The surface this binder covers is a helix and its neighbouring loops, mostly near the C-terminal end of a probable 8-oxo-dGTPase, a MutT-like NUDIX hydrolase from Bacteroidota. The binder is a helical miniprotein of 81 residues. All structures and outcomes here come from a structural model, so they are plausible predictions that no experiment has checked.

Target: MPKQEISITTDAVIFSTLSNTDYVLLIQRKNDPFKDEWALPGGFLETDETFETGAKRELKEETGLDVKALKQIGVFGAIGRDPRGRTISIAFVGTISSTPKVEAADDAKNAKWWPLNNLPNLAFDHSEIIAKALKAL

Starting binder: NLEEQVEKAWEIVEEFRKNGKTNPKKAAEEILDIFAGHLKGEKAKRFRLILQILLKQYLRNGTREDFIENAEKIIEFIEEQ

The predicted pose of the binder on its target:
Amino acid sequence: MPKQEISITTDAVIFSTLSNTDYVLLIQRKNDPFKDEWALPGGFLETDETFETGAKRELKEETGLDVKALKQIGVFGAIGRDPRGRTISIAFVGTISSTPKVEAADDAKNAKWWPLNNLPNLAFDHSEIIAKALKAL
Amino acid sequence: NLEEQVEKAWEIVEEFRKNGKTNPKKAAEEILDIFAGHLKGEKAKRFRLILQILLKQYLRNGTREDFIENAEKIIEFIEEQ
């Protein structure tokens, strides 16, 4: 049997709760795959952190946003979801009561609050992750 | 019934993909009306958001089987509310 290599990533769905679930936080990808397309804040898990810690770290690194808590909403491991190789994403949801300023950094070239009724095309399977997060509210 | 709704909705997806119609928002709205045109209130708002998000993905790349599976799950969710 060949050696199995599976990477773990995290993704965070952050909704603004100011007037209903109106906005979601997205980043514009800097690199391939899906360069220049929009995605959830997230990235590869480091060996010394929990899933929630990793999700918060990536959120902060890519957008500058700090959140107190995230709720795990699912595991996304469909074959082929990531063209780079075999990845499994541990997905989280969080809500905040405003759309604070965000600043793209690290692996993101842009970060923006997008209205849920007019989302851009999304990288990977992130549209399914957002849909799952909406069901979990 | 659900089978008729799915068949009508998938015909819209196929027409969008094959005939070069360039307005995915209109196609998504037509599909939304098939599944949710009769729903009212806040439940309808959440259902419409979920379906709109998923349909943009399937208008581009999804299989018929993926479309059916997601539509069934979303309808079940709405009926439980």

Each variant is made from the best design so far, called the baseline, and compared with it. Swaps are always in the binder. The model cannot place the starting design on the target with confidence.

Problem. Leu54, in binder helix 3, has no dependable contacts yet. How does Leu54Asn fare?

Solution. It scores below the baseline, and the pose stays uncertain. Losing a hydrophobic, helix-friendly side chain may be the cost, though no contacts confirm this.

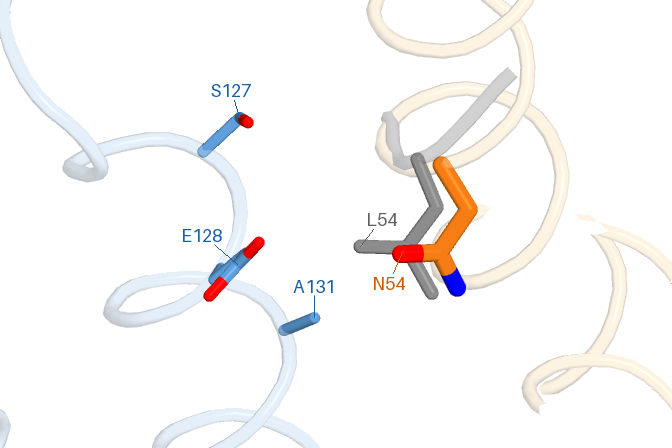
Leu54Asn beside target Ser127, Glu128 and Ala131, with the old side chain gray, the new one orange and target residues blue. Each close-up shows one of several predicted models, with close polar atoms joined by dashes; a bond that most other predictions lack is treated as absent in the text.

Problem. Ile53, next door, also lacks a known partner. What does Ile53Thr do?

Solution. This variant scores lower, again without a reliable placement. Threonine keeps the branched shape but is smaller and more polar, so hydrophobic bulk may matter here.

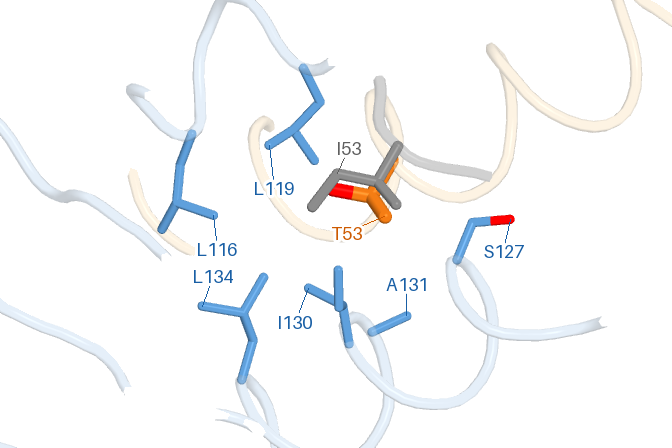
Ile53Thr with target Leu116, Leu119, Ser127, Ile130, Ala131 and Leu134.

Problem. Ile50 and Arg60 lie in helix 3 and Phe77 in helix 4, all without established contacts. What comes of Ile50Leu + Arg60Met + Phe77Val?

Solution. The trio scores below the baseline. With the pose still unsettled and the swaps made together, none can be singled out.

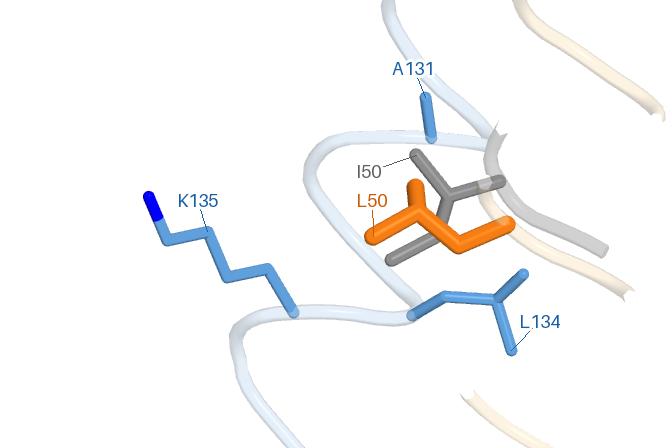
Ile50Leu near target Ala131, Leu134 and Lys135.

Problem. Asp66, in helix 4, has no assignable partner either. How does the charge reversal Asp66Arg compare?

Solution. It scores above the baseline and takes its place. Arg66 holds no steady contact with the target, so contacts do not explain the gain. A more favorable charge near acidic target residues is one possibility.

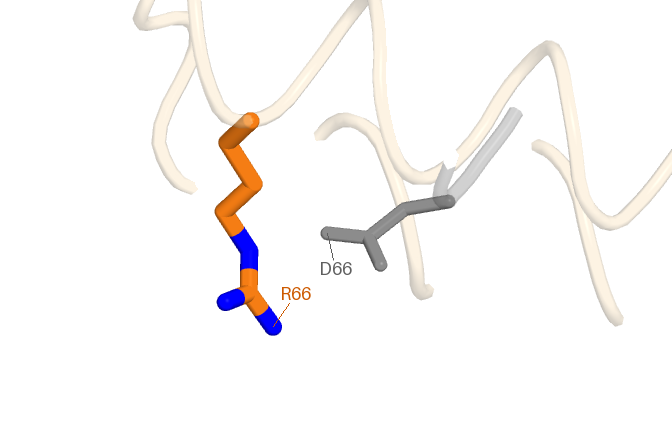
Asp66Arg, with the old binder laid onto the new pose and no target residue close enough to draw.

Problem. The baseline now has a defined pose, in which Arg46 of helix 3 rests against target Leu134 and Leu137 and hydrogen-bonds to the Leu137 backbone. What happens with Arg46Lys?

Solution. The variant scores higher and is carried forward. Lys46 bonds to the backbone of target Leu134 instead, while binder Lys56 gains contact with target Pro120 and Asn121. The shorter side chain may let the helix settle better along its length.

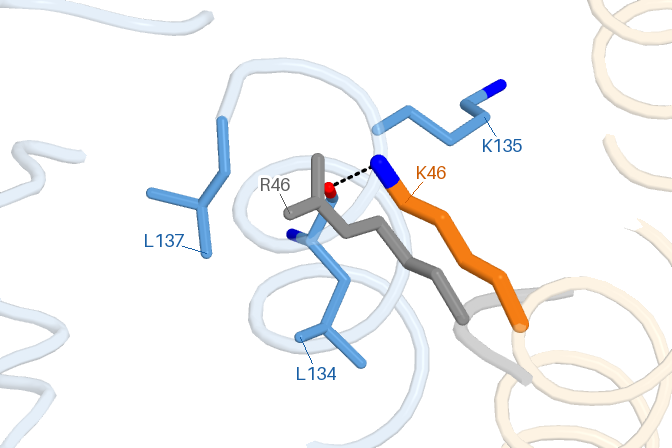
Arg46Lys with target Leu134, Lys135 and Leu137.

Problem. In helix 3, Ile50 touches target Leu134, Leu54 lies against Glu128 and Ala131, and Gln57 grazes Phe124, Ser127 and Glu128. What is the effect of Ile50Trp + Leu54Asn + Gln57Phe?

Solution. It scores far below the baseline, and the model loses its confident pose. Two large rings may crowd the contact face while asparagine removes hydrophobic surface. Leu54Asn also did poorly alone, but its share here is unknown.

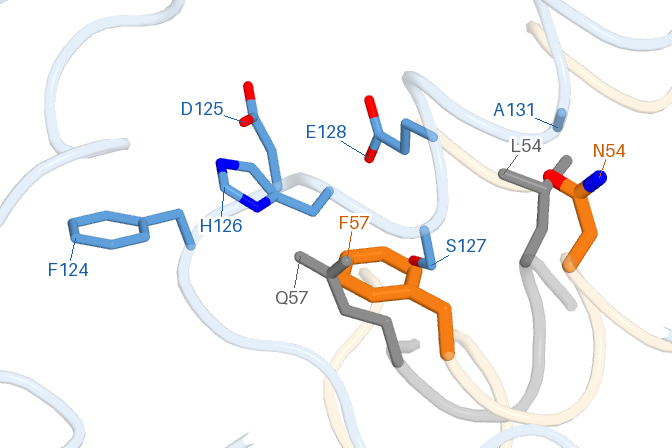
Gln57Phe and Leu54Asn beside target Phe124 to Glu128 and Ala131.

Problem. Binder Arg60 forms a salt bridge with target Glu37 and both touches and hydrogen-bonds to Asn121. Binder Arg66 now meets target Ala78 and forms a salt bridge with Glu128. Where does Arg60Lys + Arg66Ser land?

Solution. It scores below the baseline. Lys60 only brushes Asn121, and Ser66 has no lasting contact. The loss of both salt bridges is a likely cause, although the two swaps cannot be weighed separately.

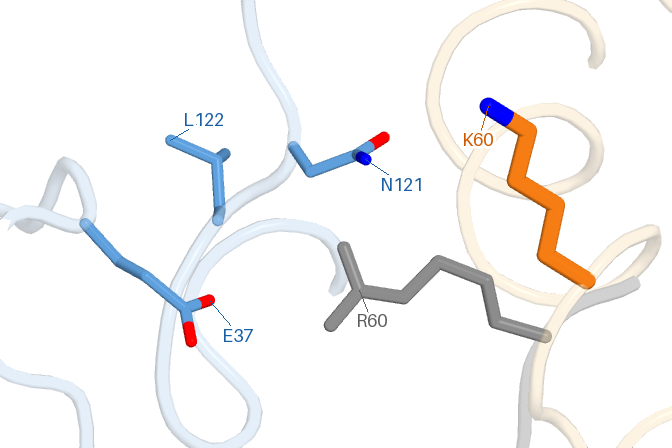
Arg60Lys with target Glu37, Asn121 and Leu122.

Problem. Asn61, in the loop after helix 3, has no steady target partner, while Phe77 leans on target Lys135. How does Asn61Arg + Phe77Trp do?

Solution. The pair scores above the baseline and is kept. Arg61 reaches target Phe34 and hydrogen-bonds to the backbone of Leu122 and Phe124, while Trp77 stays on Lys135. Binder Ile53 gains contact with target Ile130 and a backbone hydrogen bond to Ser127, and binder Gln57 bonds to Glu128, though Arg60 loses its bond to Asn121. Arginine's reach and multiple donors plausibly suit the target loop's carbonyls, but tryptophan may contribute too.

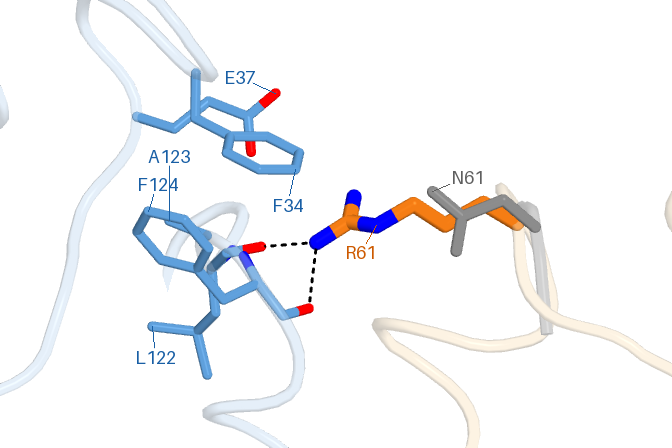
Asn61Arg among target Phe34, Glu37, Leu122, Ala123 and Phe124.

Problem. Leu49, in helix 3, nestles against target Leu116, Asn117 and Leu134. What follows from Leu49Val?

Solution. The variant scores far lower. Val49 retains only a faint touch on Leu134. Valine is shorter and branches close to the backbone, so it probably cannot fill the space that leucine reaches.

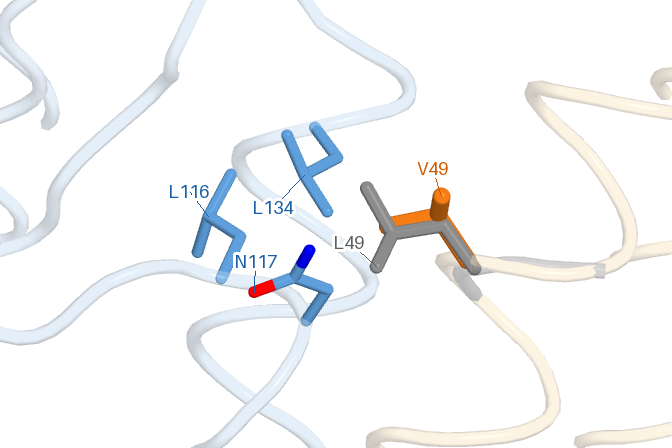
Leu49Val facing target Leu116, Asn117 and Leu134.

Problem. Gln57 now sits against target Asp125, Ser127 and Glu128, with a hydrogen bond to Glu128. How does Gln57Arg compare?

Solution. It scores far below the baseline, with no trustworthy pose. A positive charge looks attractive beside two acidic residues, but the site may be too tight for arginine. That would also fit the earlier variant containing Gln57Phe.

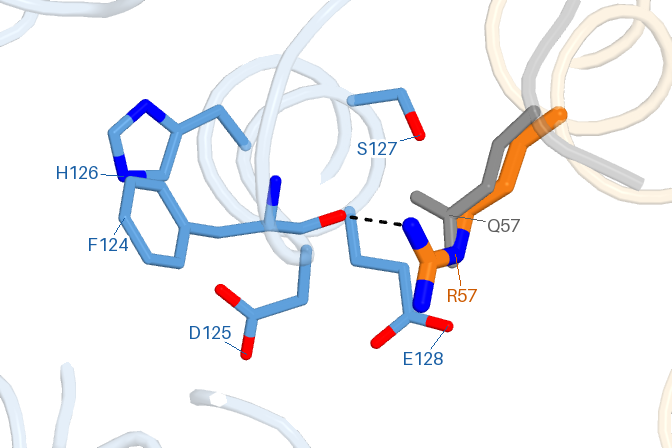
Gln57Arg beside target Phe124, Asp125, His126, Ser127 and Glu128.

Problem. Tyr58, in helix 3, lies against target Glu128 and hydrogen-bonds to it. What does Tyr58Phe do?

Solution. It scores higher and becomes the baseline. Phe58 keeps the ring contact, and binder Asn70 now supplies a hydrogen bond to Glu128. Removing the hydroxyl may free the glutamate for a better-placed partner.

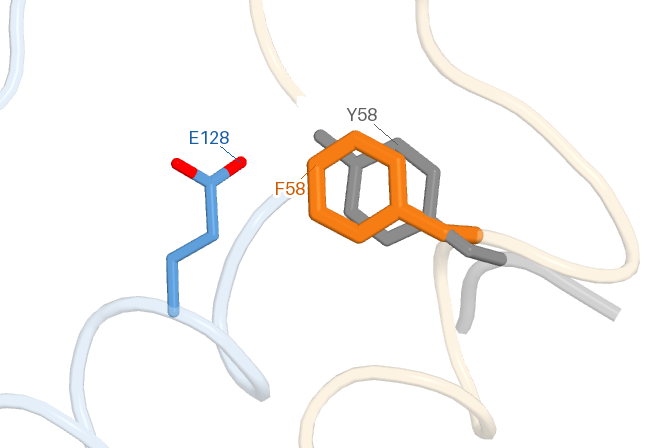
Tyr58Phe next to target Glu128.

Problem. Glu29, in helix 2, makes no regular contact with the target. What comes of Glu29Asp?

Solution. The variant scores about level with the baseline and is not adopted. Asp29 keeps the charge and also stays clear of the target. Binder Arg66 stops packing on Glu128 and Trp77 loses a hydrogen bond to the Lys135 backbone, at no evident cost.

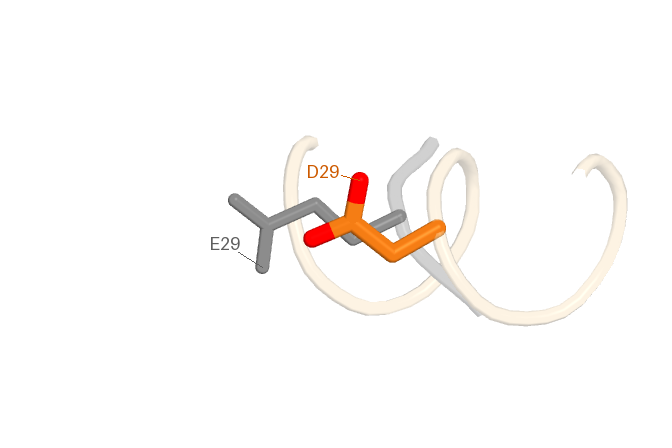
Glu29Asp, with no target residue close enough to draw.

Problem. Phe16 in helix 1 and Lys26 in helix 2 have no steady target contacts, and Ile74 in helix 4 just grazes target Lys135. How does Phe16Tyr + Lys26Glu + Ile74Leu fare?

Solution. It scores above the baseline, and all three swaps are carried forward. Their own contacts are unchanged. Elsewhere, binder Lys25 gains a hydrogen bond to the backbone of target Asn117 and Lys56 regains Pro120 and Asn121, while Arg66 stops packing on Glu128. The benefit seems indirect and cannot be assigned to one swap.

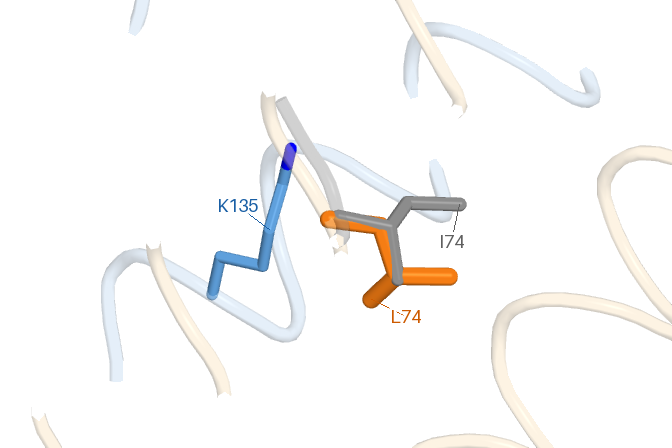
Ile74Leu near target Lys135.

Problem. Binder Leu49 contacts target Leu116 and Asn117, Phe58 rests on Glu128, and Leu74 lightly touches Lys135. What happens with Leu49Ile + Phe58Met + Leu74Ala?

Solution. This combination scores far below the baseline. Ile49 only skims Leu116 and Leu134, Met58 loses Glu128, and Ala74 still grazes Lys135. Binder Ile50 shifts from target Ala131 to Lys135, and Lys46 bonds to the Leu134 backbone, while the hydrogen bonds from Lys25 to Asn117 and Ile53 to Ser127 vanish. Helix 3 appears to slip. Isoleucine branches near the backbone as valine does, making position 49 a suspect, but the other swaps may share the blame.

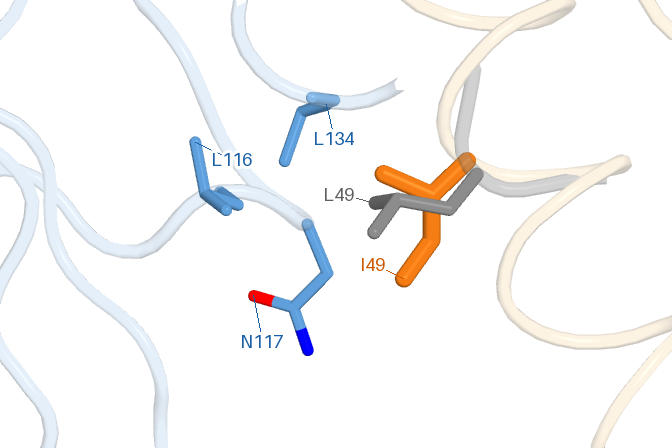
Leu49Ile facing target Leu116, Asn117 and Leu134.

Problem. Ile53 fits against target Leu119, Ser127 and Ile130, and its backbone hydrogen-bonds to Ser127. What is the effect of Ile53Ser?

Solution. The variant scores far lower. Ser53 ends up brushing a different stretch of the target, Asp82 to Gly85, and binder Lys25, Lys56 and Gln57 lose their contacts with Asn117, Asn121 and Ser127, respectively. Taken with the threonine result, this suggests that a sizeable hydrophobic side chain here anchors the pose.

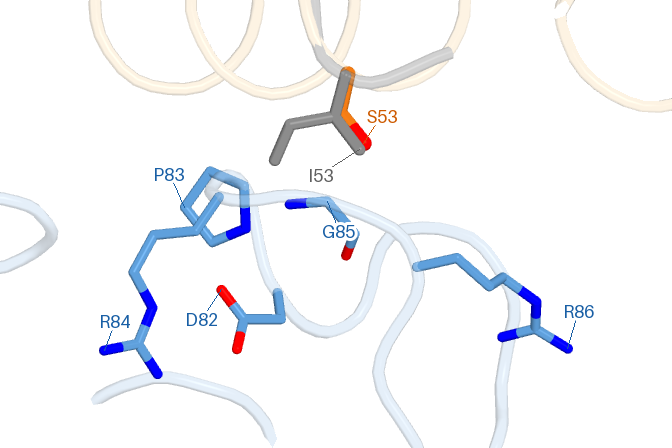
Ile53Ser near target Asp82 to Arg86, with the old binder laid onto the new pose.

Problem. Neither Ala36, in a binder loop, nor Glu80, in helix 4, has a steady target contact. How does Ala36Ser + Glu80Ser compare?

Solution. It roughly ties with the baseline, which stays as it is. Neither serine engages the target, which probably explains the lack of change.

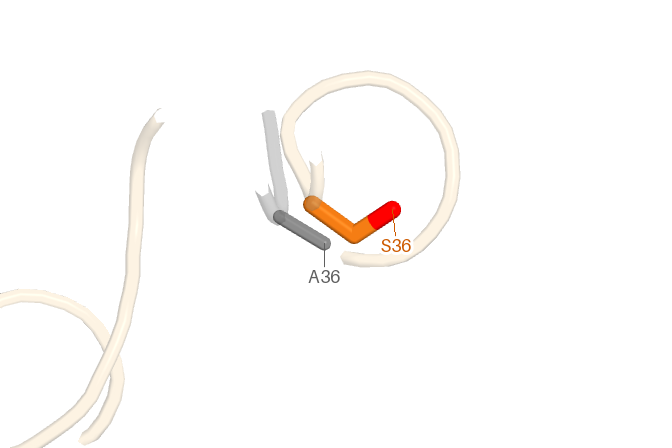
Ala36Ser, with no target residue close enough to draw.

The best design overall carries Phe16Tyr + Lys26Glu + Arg46Lys + Tyr58Phe + Asn61Arg + Asp66Arg + Ile74Leu + Phe77Trp. It scores far above the start, and its predicted interface is confident.

Final binder: NLEEQVEKAWEIVEEYRKNGKTNPKEAAEEILDIFAGHLKGEKAKKFRLILQILLKQFLRRGTRERFIENAEKLIEWIEEQ

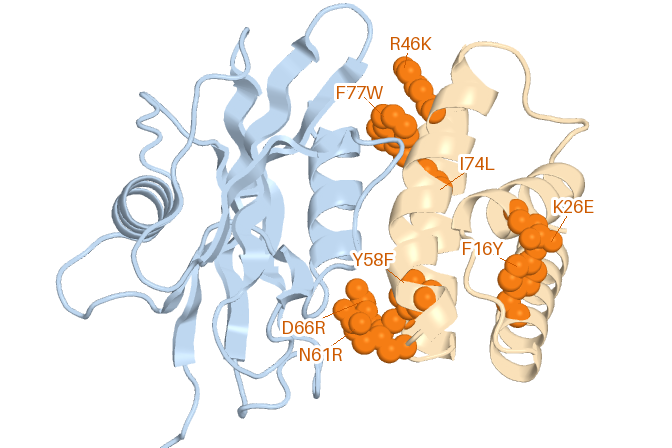
The whole final complex, with the target pale blue, the binder pale orange and side chains that differ from the start as orange spheres.

Against this target, the predictions favor a hydrophobic face on binder helix 3. Leu49 covers target Leu116 and Asn117, Ile50 meets Ala131 and Leu134, Ile53 sits against Leu119, Ser127 and Ile130, and Leu54 lies on Glu128 and Ala131. Shape appears to matter as much as hydrophobicity, with leucine preferred at 49.

Around target Glu128, they favor a neutral glutamine at binder position 57, a plain phenyl ring at 58, a hydrogen bond from Asn70 and a salt bridge from Arg66. At the rim, long basic side chains reach the target's loops: Lys25 to Asn117, Lys56 to Leu119, Pro120 and Asn121, Arg60 to Asn121, and Arg61 to Phe34 and the backbone of Leu122 and Phe124. An aromatic residue at 77, here tryptophan, rests on target Lys135.

The predictions argue against small or polar residues at 53, asparagine at 54, side chains that branch near the backbone at 49, bulky replacements at 57, and giving up the arginines at 60 and 66 together. Mild swaps at 29, 36 and 80 are expected to make little difference.